Client: The site features a loop lysine that the starting antibody holds between heavy- and light-chain aspartates. The target is the bacterial cold shock protein CspC: MPQGSIKKLTDKGFGFIDLGNGKDLFFHASALQNTSFEELYEGQQVEFTEGQGPKGPRAEDVTPA

The starting Fv is: VH: EVQLVESGGGLVQPGGSLRLSCAASGYNFDLSTVNWVRQAPGKGLEWVGDIFPLLGRTNYNQNFKDRFTISRDKSKNTAYLQMNSLRAEDTAVYYCARLYYDKDTGLKMDYWGQGTLVTVSS VL: DIQMTQSPSSLSASVGDRVTITCRASESIGEDEGSSLNWFQQKPGKAPKLLIYSTDNLESGVPSRFSGSGSGTDFTLTISSLQPEDFATYYCHQQGYSPDAFGQGTKVEIK

Structure prediction before any mutation:
């Protein structure tokens, strides 16, 4: 499973995962598994499935690592 | 079927207060922001503010920050706009709209209510 | 905060004309999925209706004569062949990390 760290959490229910390669991966709260957006914090390690969103790659099935 | 229904509009004197409601149904209310947008007669759309219901976090147009408060009740799938110290220029139709994340198309402000009229007049 | 300046404020055109409406942002609009520039149509007495989301994507049920384009600070809504039902006011809208903002609106009248 790909891993990354949460870089940004917004007040609008979405955030970004830092992949460590200069790219950030979008996720929406609806993609969370076994956690809630309320429990997330910046810097947190997560696992995810890379999927395809309307503006490019996004994180799906996002879960704490 | 997704619906948003505003209510609570009416006639109020200057200096008065009014609370508007936006009752949402047909989607996961907690995960989509609710946006309040107003339109004075013959004028354009003006964003008032929003709330993310899961967290209760709000953002405001600075013109309203000191007089208007947005809140929600997750158990009723309802957002509120509390308006205080009302002035004649606050006369408008007030809409609520959701910012929804569709997995195929992304973030969209796709559903709006039909609006509720607030008239501030002596 | 981002300001949206829309032009023209109004226009009159004949059925079949190509109509172009522009919208300029005071700051660059981000390209990530958290940011978007959208277009709404509003007819008198009705709530706004989403036409275009994320710059150039047509909302379901919107006729293909509508198109959007742009990037950065400059965005355009085009109606390739104006129809009688397109008489309405059009608004651009930015959504993202700043407070949302609408353009002032463009009223399209049929000659």

Consultant: Every structure and binding verdict here is computed, with outcomes judged from predicted interfaces rather than measured. That lysine is K12. Target residues have no prefix, antibody residues take H: or L:, and numbering is sequential along each chain. Each variant is made from the best design so far, the baseline.

Client: H:T33 packs against K12, and L:S36 grazes K55. Do H:T33E and L:S36W together weaken or strengthen predicted binding?

Consultant: They weaken it greatly. The glutamate forms a salt bridge with K12 and the tryptophan meets K55, but L:G96 loses its backbone hydrogen bond to K12 and L:E33 leaves P54. The additions may disturb the surrounding fit.

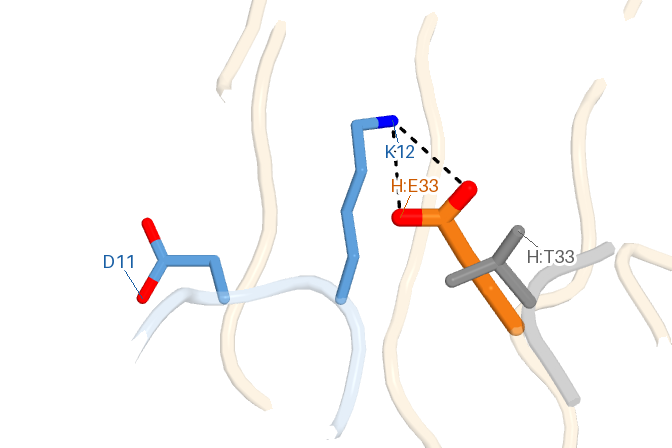
H:T33E beside D11 and K12, with the old side chain gray, the new one orange and target residues blue. Throughout, dashed lines are the polar contacts of just the one model drawn; a bond that most other predictions lack is treated as absent in the text.

Client: In CDR-H2, H:D50 forms a salt bridge with K12, and H:N59 brushes D11. How does H:D50N with H:N59D fare against the baseline?

Consultant: It is predicted to fare far worse. H:N50 hardly reaches K12, and H:D59 puts negative charge near D11. Losing an attraction while adding a repulsion probably explains it, though their shares are unknown.

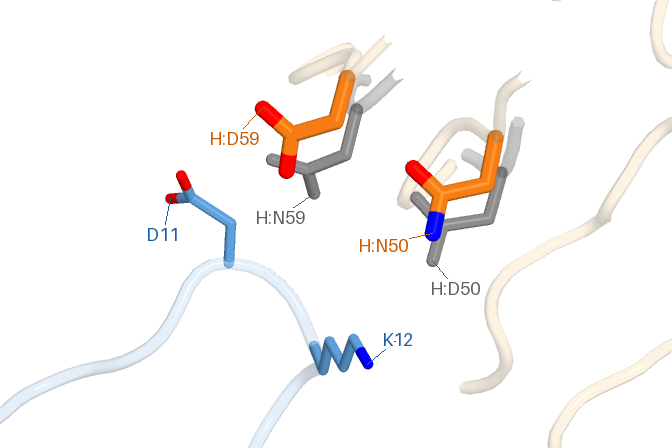
H:D50N and H:N59D with D11 and K12.

Client: L:G34 skims F14 and F26, while L:S35 makes a backbone hydrogen bond with K55. Would L:G34R plus L:S35N bind any differently?

Consultant: Yes, much more weakly in the prediction. The arginine lies against F14 and F16, but both position 35 and L:D32 lose their hydrogen bonds to K55. CDR-L1 may need its original shape, which glycine's flexibility could permit.

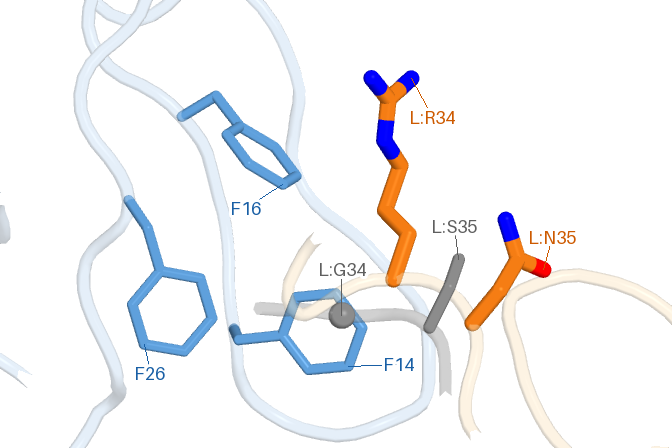
L:G34R and L:S35N with F14, F16 and F26.

Client: L:E33 contacts F26, P54 and K55, hydrogen-bonding to the K55 backbone, and L:D100 pairs with K12. Do L:E33I and L:D100Y strengthen or weaken binding?

Consultant: Predicted binding weakens sharply. Isoleucine rests on F26, K55 and R58, and tyrosine on K12, but the hydrogen bond and salt bridge vanish and the antibody shifts position. Packing seems a poor replacement for these polar interactions.

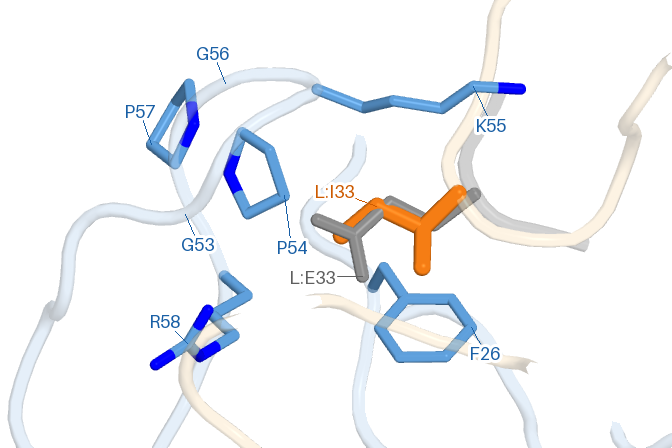
L:E33I with F26 and the stretch from G53 to R58.

Client: H:K103 makes a backbone hydrogen bond with R58. How does H:K103P fare alongside L:E33D, which shortens that glutamate by F26 and K55?

Consultant: Far worse, as modelled. Both positions keep their hydrogen bonds, and the aspartate touches F26, G53 and P54, though it no longer packs against K55. These contacts hardly explain so large a drop.

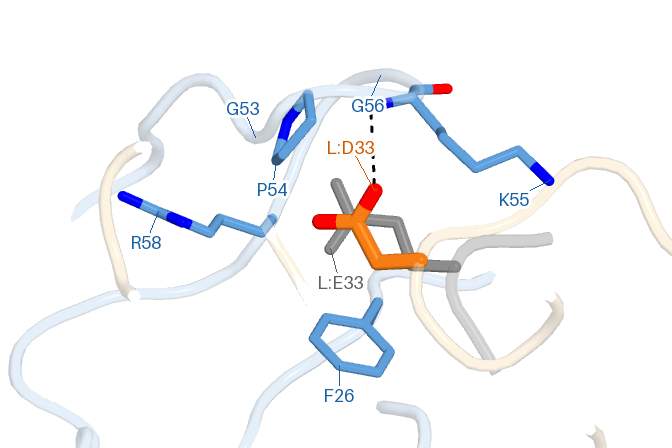
L:E33D with F26, G53, P54, K55, G56 and R58.

Client: In CDR-H3, H:Y101 sits on F26 and H28 and hydrogen-bonds to R58. Would H:Y101F bind any differently?

Consultant: Yes, it is expected to bind more strongly, and becomes the baseline. The ring keeps F26 and H28 and now packs against R58, while H:L107 gains F26. Removing the hydroxyl may free R58 for its new salt bridge with L:E33.

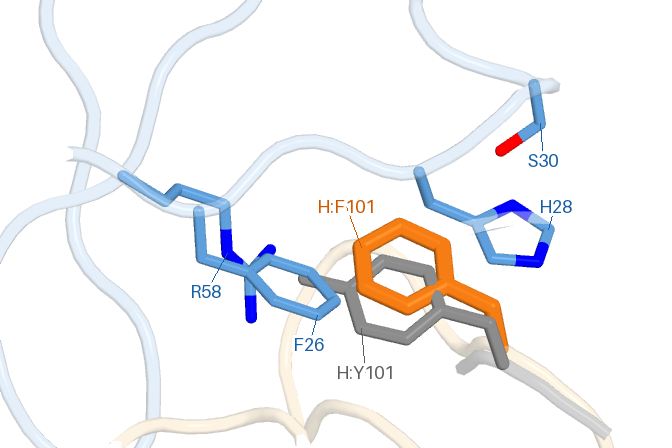
H:Y101F with F26, H28, S30 and R58.

Client: In CDR-L3, L:Y97 covers T10, F14 and F16. Does L:Y97F weaken or strengthen binding?

Consultant: Neither; predicted binding is steady, so tyrosine stays. Phenylalanine covers the same residues and K8 too, suggesting that the hydroxyl contributes little here.

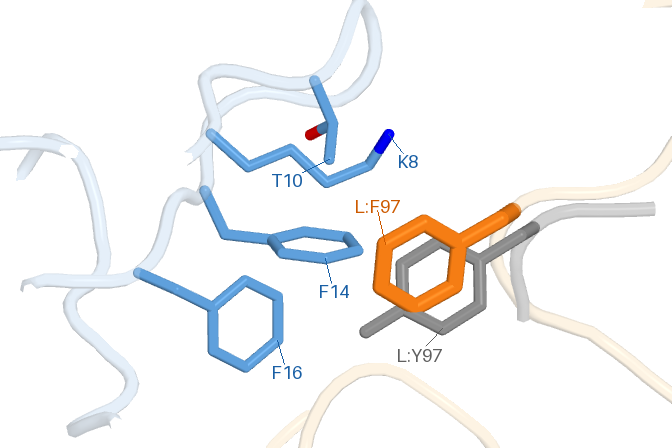
L:Y97F with K8, T10, F14 and F16.

Client: H:L107 lies against F14 and F26. How does H:L107V compare with the baseline?

Consultant: It is predicted to do worse. Valine makes no lasting contact, and the H:D50 salt bridge to K12 and the H:F101 and H:K103 contacts with R58 disappear. Leucine's extra length probably lets it reach the aromatic surface and steady its neighbours.

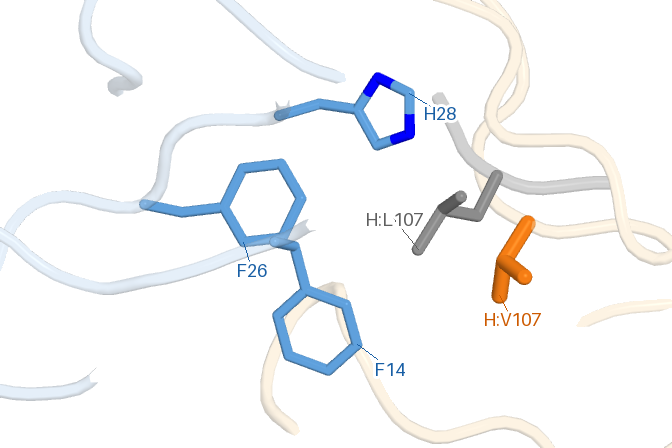
H:L107V with F14, F26 and H28.

Client: L:S36 only grazes K55, and L:G96 makes a backbone hydrogen bond with K12. Would L:S36Y with L:G96T change binding?

Consultant: Yes, the predicted binding is much weaker. Tyrosine reaches F14, but threonine loses the K12 bond, and H:T33, L:D32 and L:E33 all lose packing contacts. Either larger side chain could be displacing the loops.

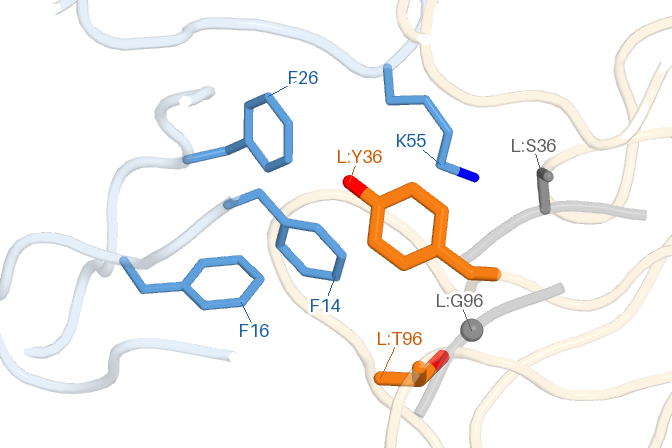
L:S36Y and L:G96T with F14, F16, F26 and K55.

Client: In CDR-H1, H:L31 touches S30 and makes a backbone hydrogen bond with H28. Does H:L31P weaken or strengthen binding?

Consultant: It weakens predicted binding. Proline keeps the H28 bond but leaves S30, and H:T33 trades packing on K12 for a bond to its backbone. Leucine's reach toward this helix appears useful.

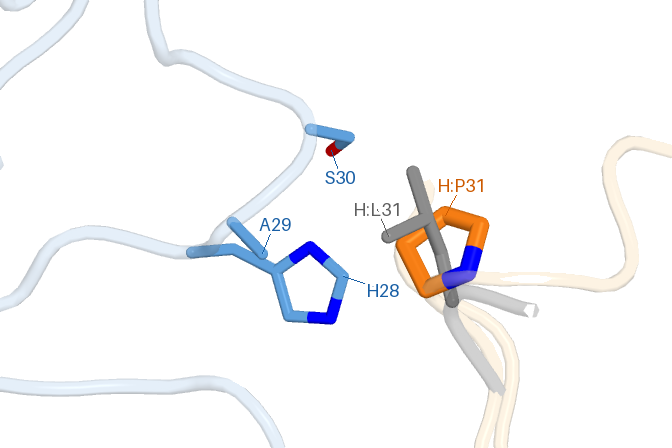
H:L31P with H28, A29 and S30.

Client: H:T33 packs against K12, whereas H:D104 has no lasting target contact. How does H:T33V with H:D104N fare?

Consultant: Better, in the prediction, so both enter the baseline. Valine still packs against K12, and asparagine just brushes P54. A nonpolar group may suit the lysine's hydrocarbon stem, but the contacts change little and neither substitution can be credited alone.

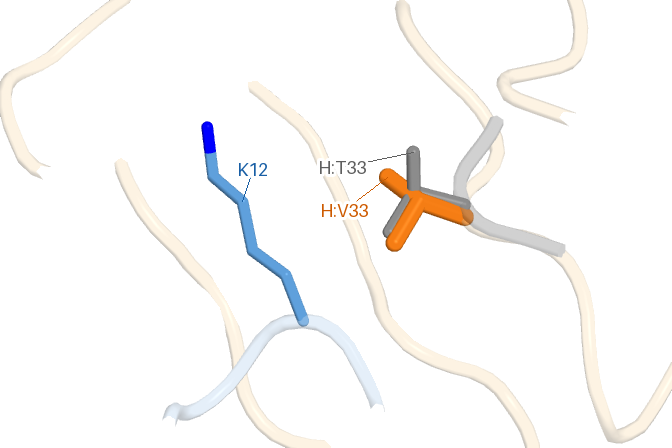
H:T33V beside K12.

Client: H:F101 rests on F26, H28 and R58, and H:G106 skims P54 and R58. Would H:F101Q plus H:G106W bind differently?

Consultant: Yes, far more weakly, as computed. Glutamine retains only H28, while tryptophan contacts P54 and K55 and L:E33 leaves P54. Losing the ring against F26 is a plausible cause, as is crowding by the tryptophan.

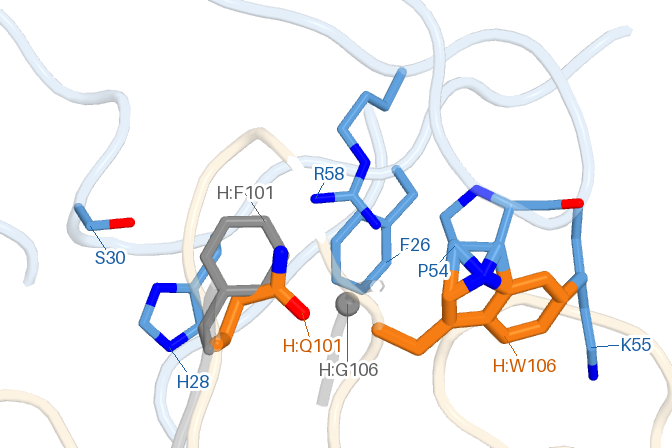
H:F101Q and H:G106W with F26, H28, S30, P54, K55 and R58.

Client: H:N59 lightly touches D11 and K12, and L:P99 makes no stable target contact. Do H:N59H and L:P99V weaken or strengthen binding?

Consultant: They strengthen predicted binding, and both join the baseline. Histidine packs against D11 and K12. Valine stays off the target, but neighbouring L:S98 gains a backbone hydrogen bond with K12, perhaps because replacing proline lets CDR-L3 adjust.

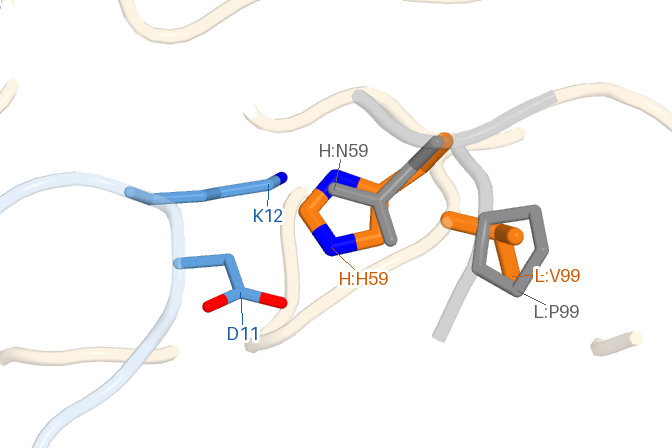
H:N59H and L:P99V with D11 and K12.

Client: With H:H59 now against D11 and K12, how does the reversal H:H59N fare?

Consultant: About equally, by prediction, and histidine stays. Asparagine makes only glancing contact, and H:F52 and H:L54 lose some packing, at no evident cost. That suggests L:P99V supplies much of the preceding gain.

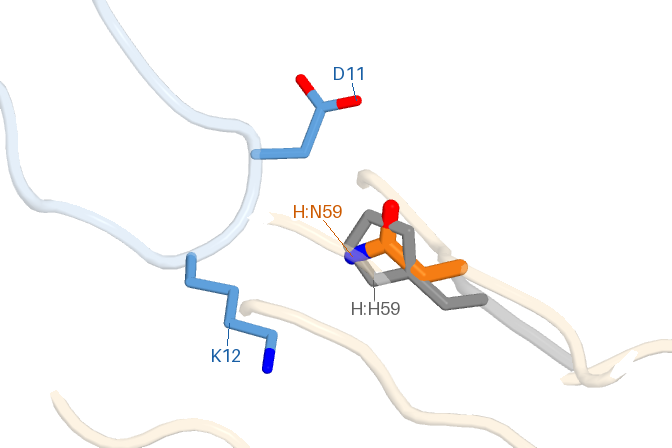
H:H59N with D11 and K12.

Client: L:S35 has its backbone hydrogen bond with K55, and L:Y97 now spans K8, T10, F14 and F16. Would L:S35K with L:Y97S bind differently?

Consultant: Yes, it is expected to bind more weakly. Lysine preserves the K55 bond, but serine reaches only F14. The lost ring is the likelier cause, although positive charge near K55 could contribute.

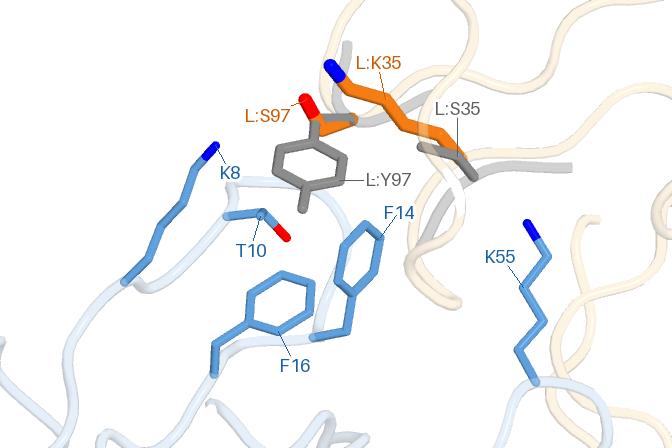
L:Y97S and L:S35K with K8, T10, F14, F16 and K55.

Client: Suppose L:Y97S removes that same ring, but with L:S36Y replacing the serine that grazes K55. Does binding weaken or strengthen?

Consultant: Predicted binding weakens. The new tyrosine merely brushes P54 and K55, and L:S97 again touches only F14. Both variants with this serine fall behind while phenylalanine holds level, which points to a need for the ring, though L:Y97S never appears alone.

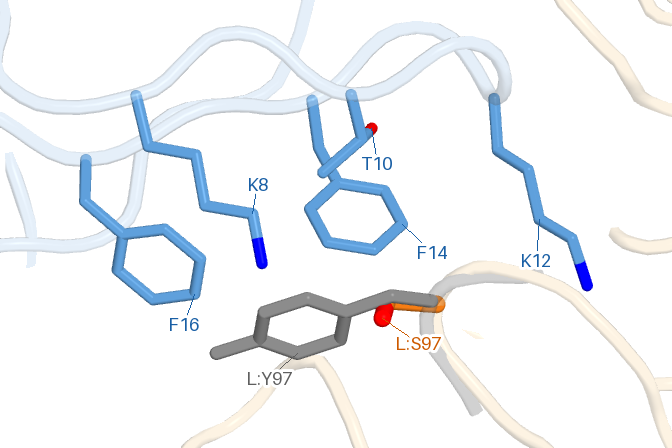
L:Y97S with K8, T10, K12, F14 and F16.

Client: Which design is best overall?

Consultant: The one carrying H:T33V, H:N59H, H:Y101F, H:D104N and L:P99V. It has a confidently modelled interface and is predicted to bind far better than the start: VH: EVQLVESGGGLVQPGGSLRLSCAASGYNFDLSVVNWVRQAPGKGLEWVGDIFPLLGRTHYNQNFKDRFTISRDKSKNTAYLQMNSLRAEDTAVYYCARLYFDKNTGLKMDYWGQGTLVTVSS VL: DIQMTQSPSSLSASVGDRVTITCRASESIGEDEGSSLNWFQQKPGKAPKLLIYSTDNLESGVPSRFSGSGSGTDFTLTISSLQPEDFATYYCHQQGYSVDAFGQGTKVEIK

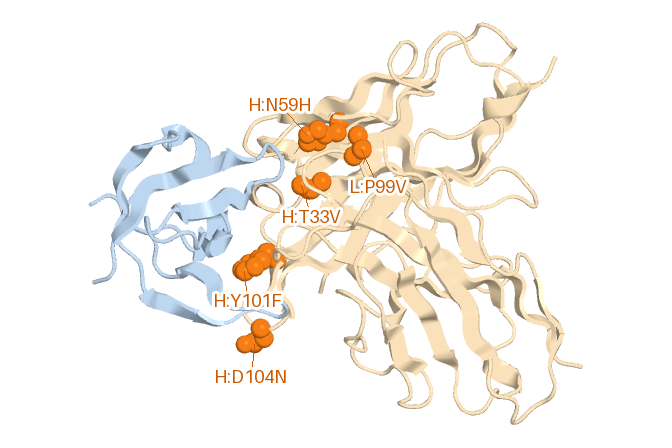
The whole final complex, target pale blue and binder pale orange, with side chains that differ from the start as orange spheres.

Client: What does this target want from a binder?

Consultant: The predictions favor surrounding K12 with acidic H:D50 and L:D100, a small nonpolar side chain such as H:V33, and backbone hydrogen bonds from L:G96 and L:S98, apparently helped by valine at L:99. Nearby, H:R57 pairs with D11, and H:F52, H:L54 and H:L55 cover the region of F37 and E38, though no variant probes those antibody positions.

On the aromatic face of F14, F16 and F26, they favor phenylalanine at H:101, leucine's length at H:107 and a ring at L:97. H:L31 should reach S30, and CDR-L1 should keep its hydrogen bonds to K55, with L:E33 pairing with R58.

They disfavor shortening the hydrophobic contacts or putting proline at H:31. On the less certain evidence of paired substitutions, also avoid removing the acids around K12, placing an acid beside D11, or adding bulk at L:G34, L:S36, L:G96 or H:G106.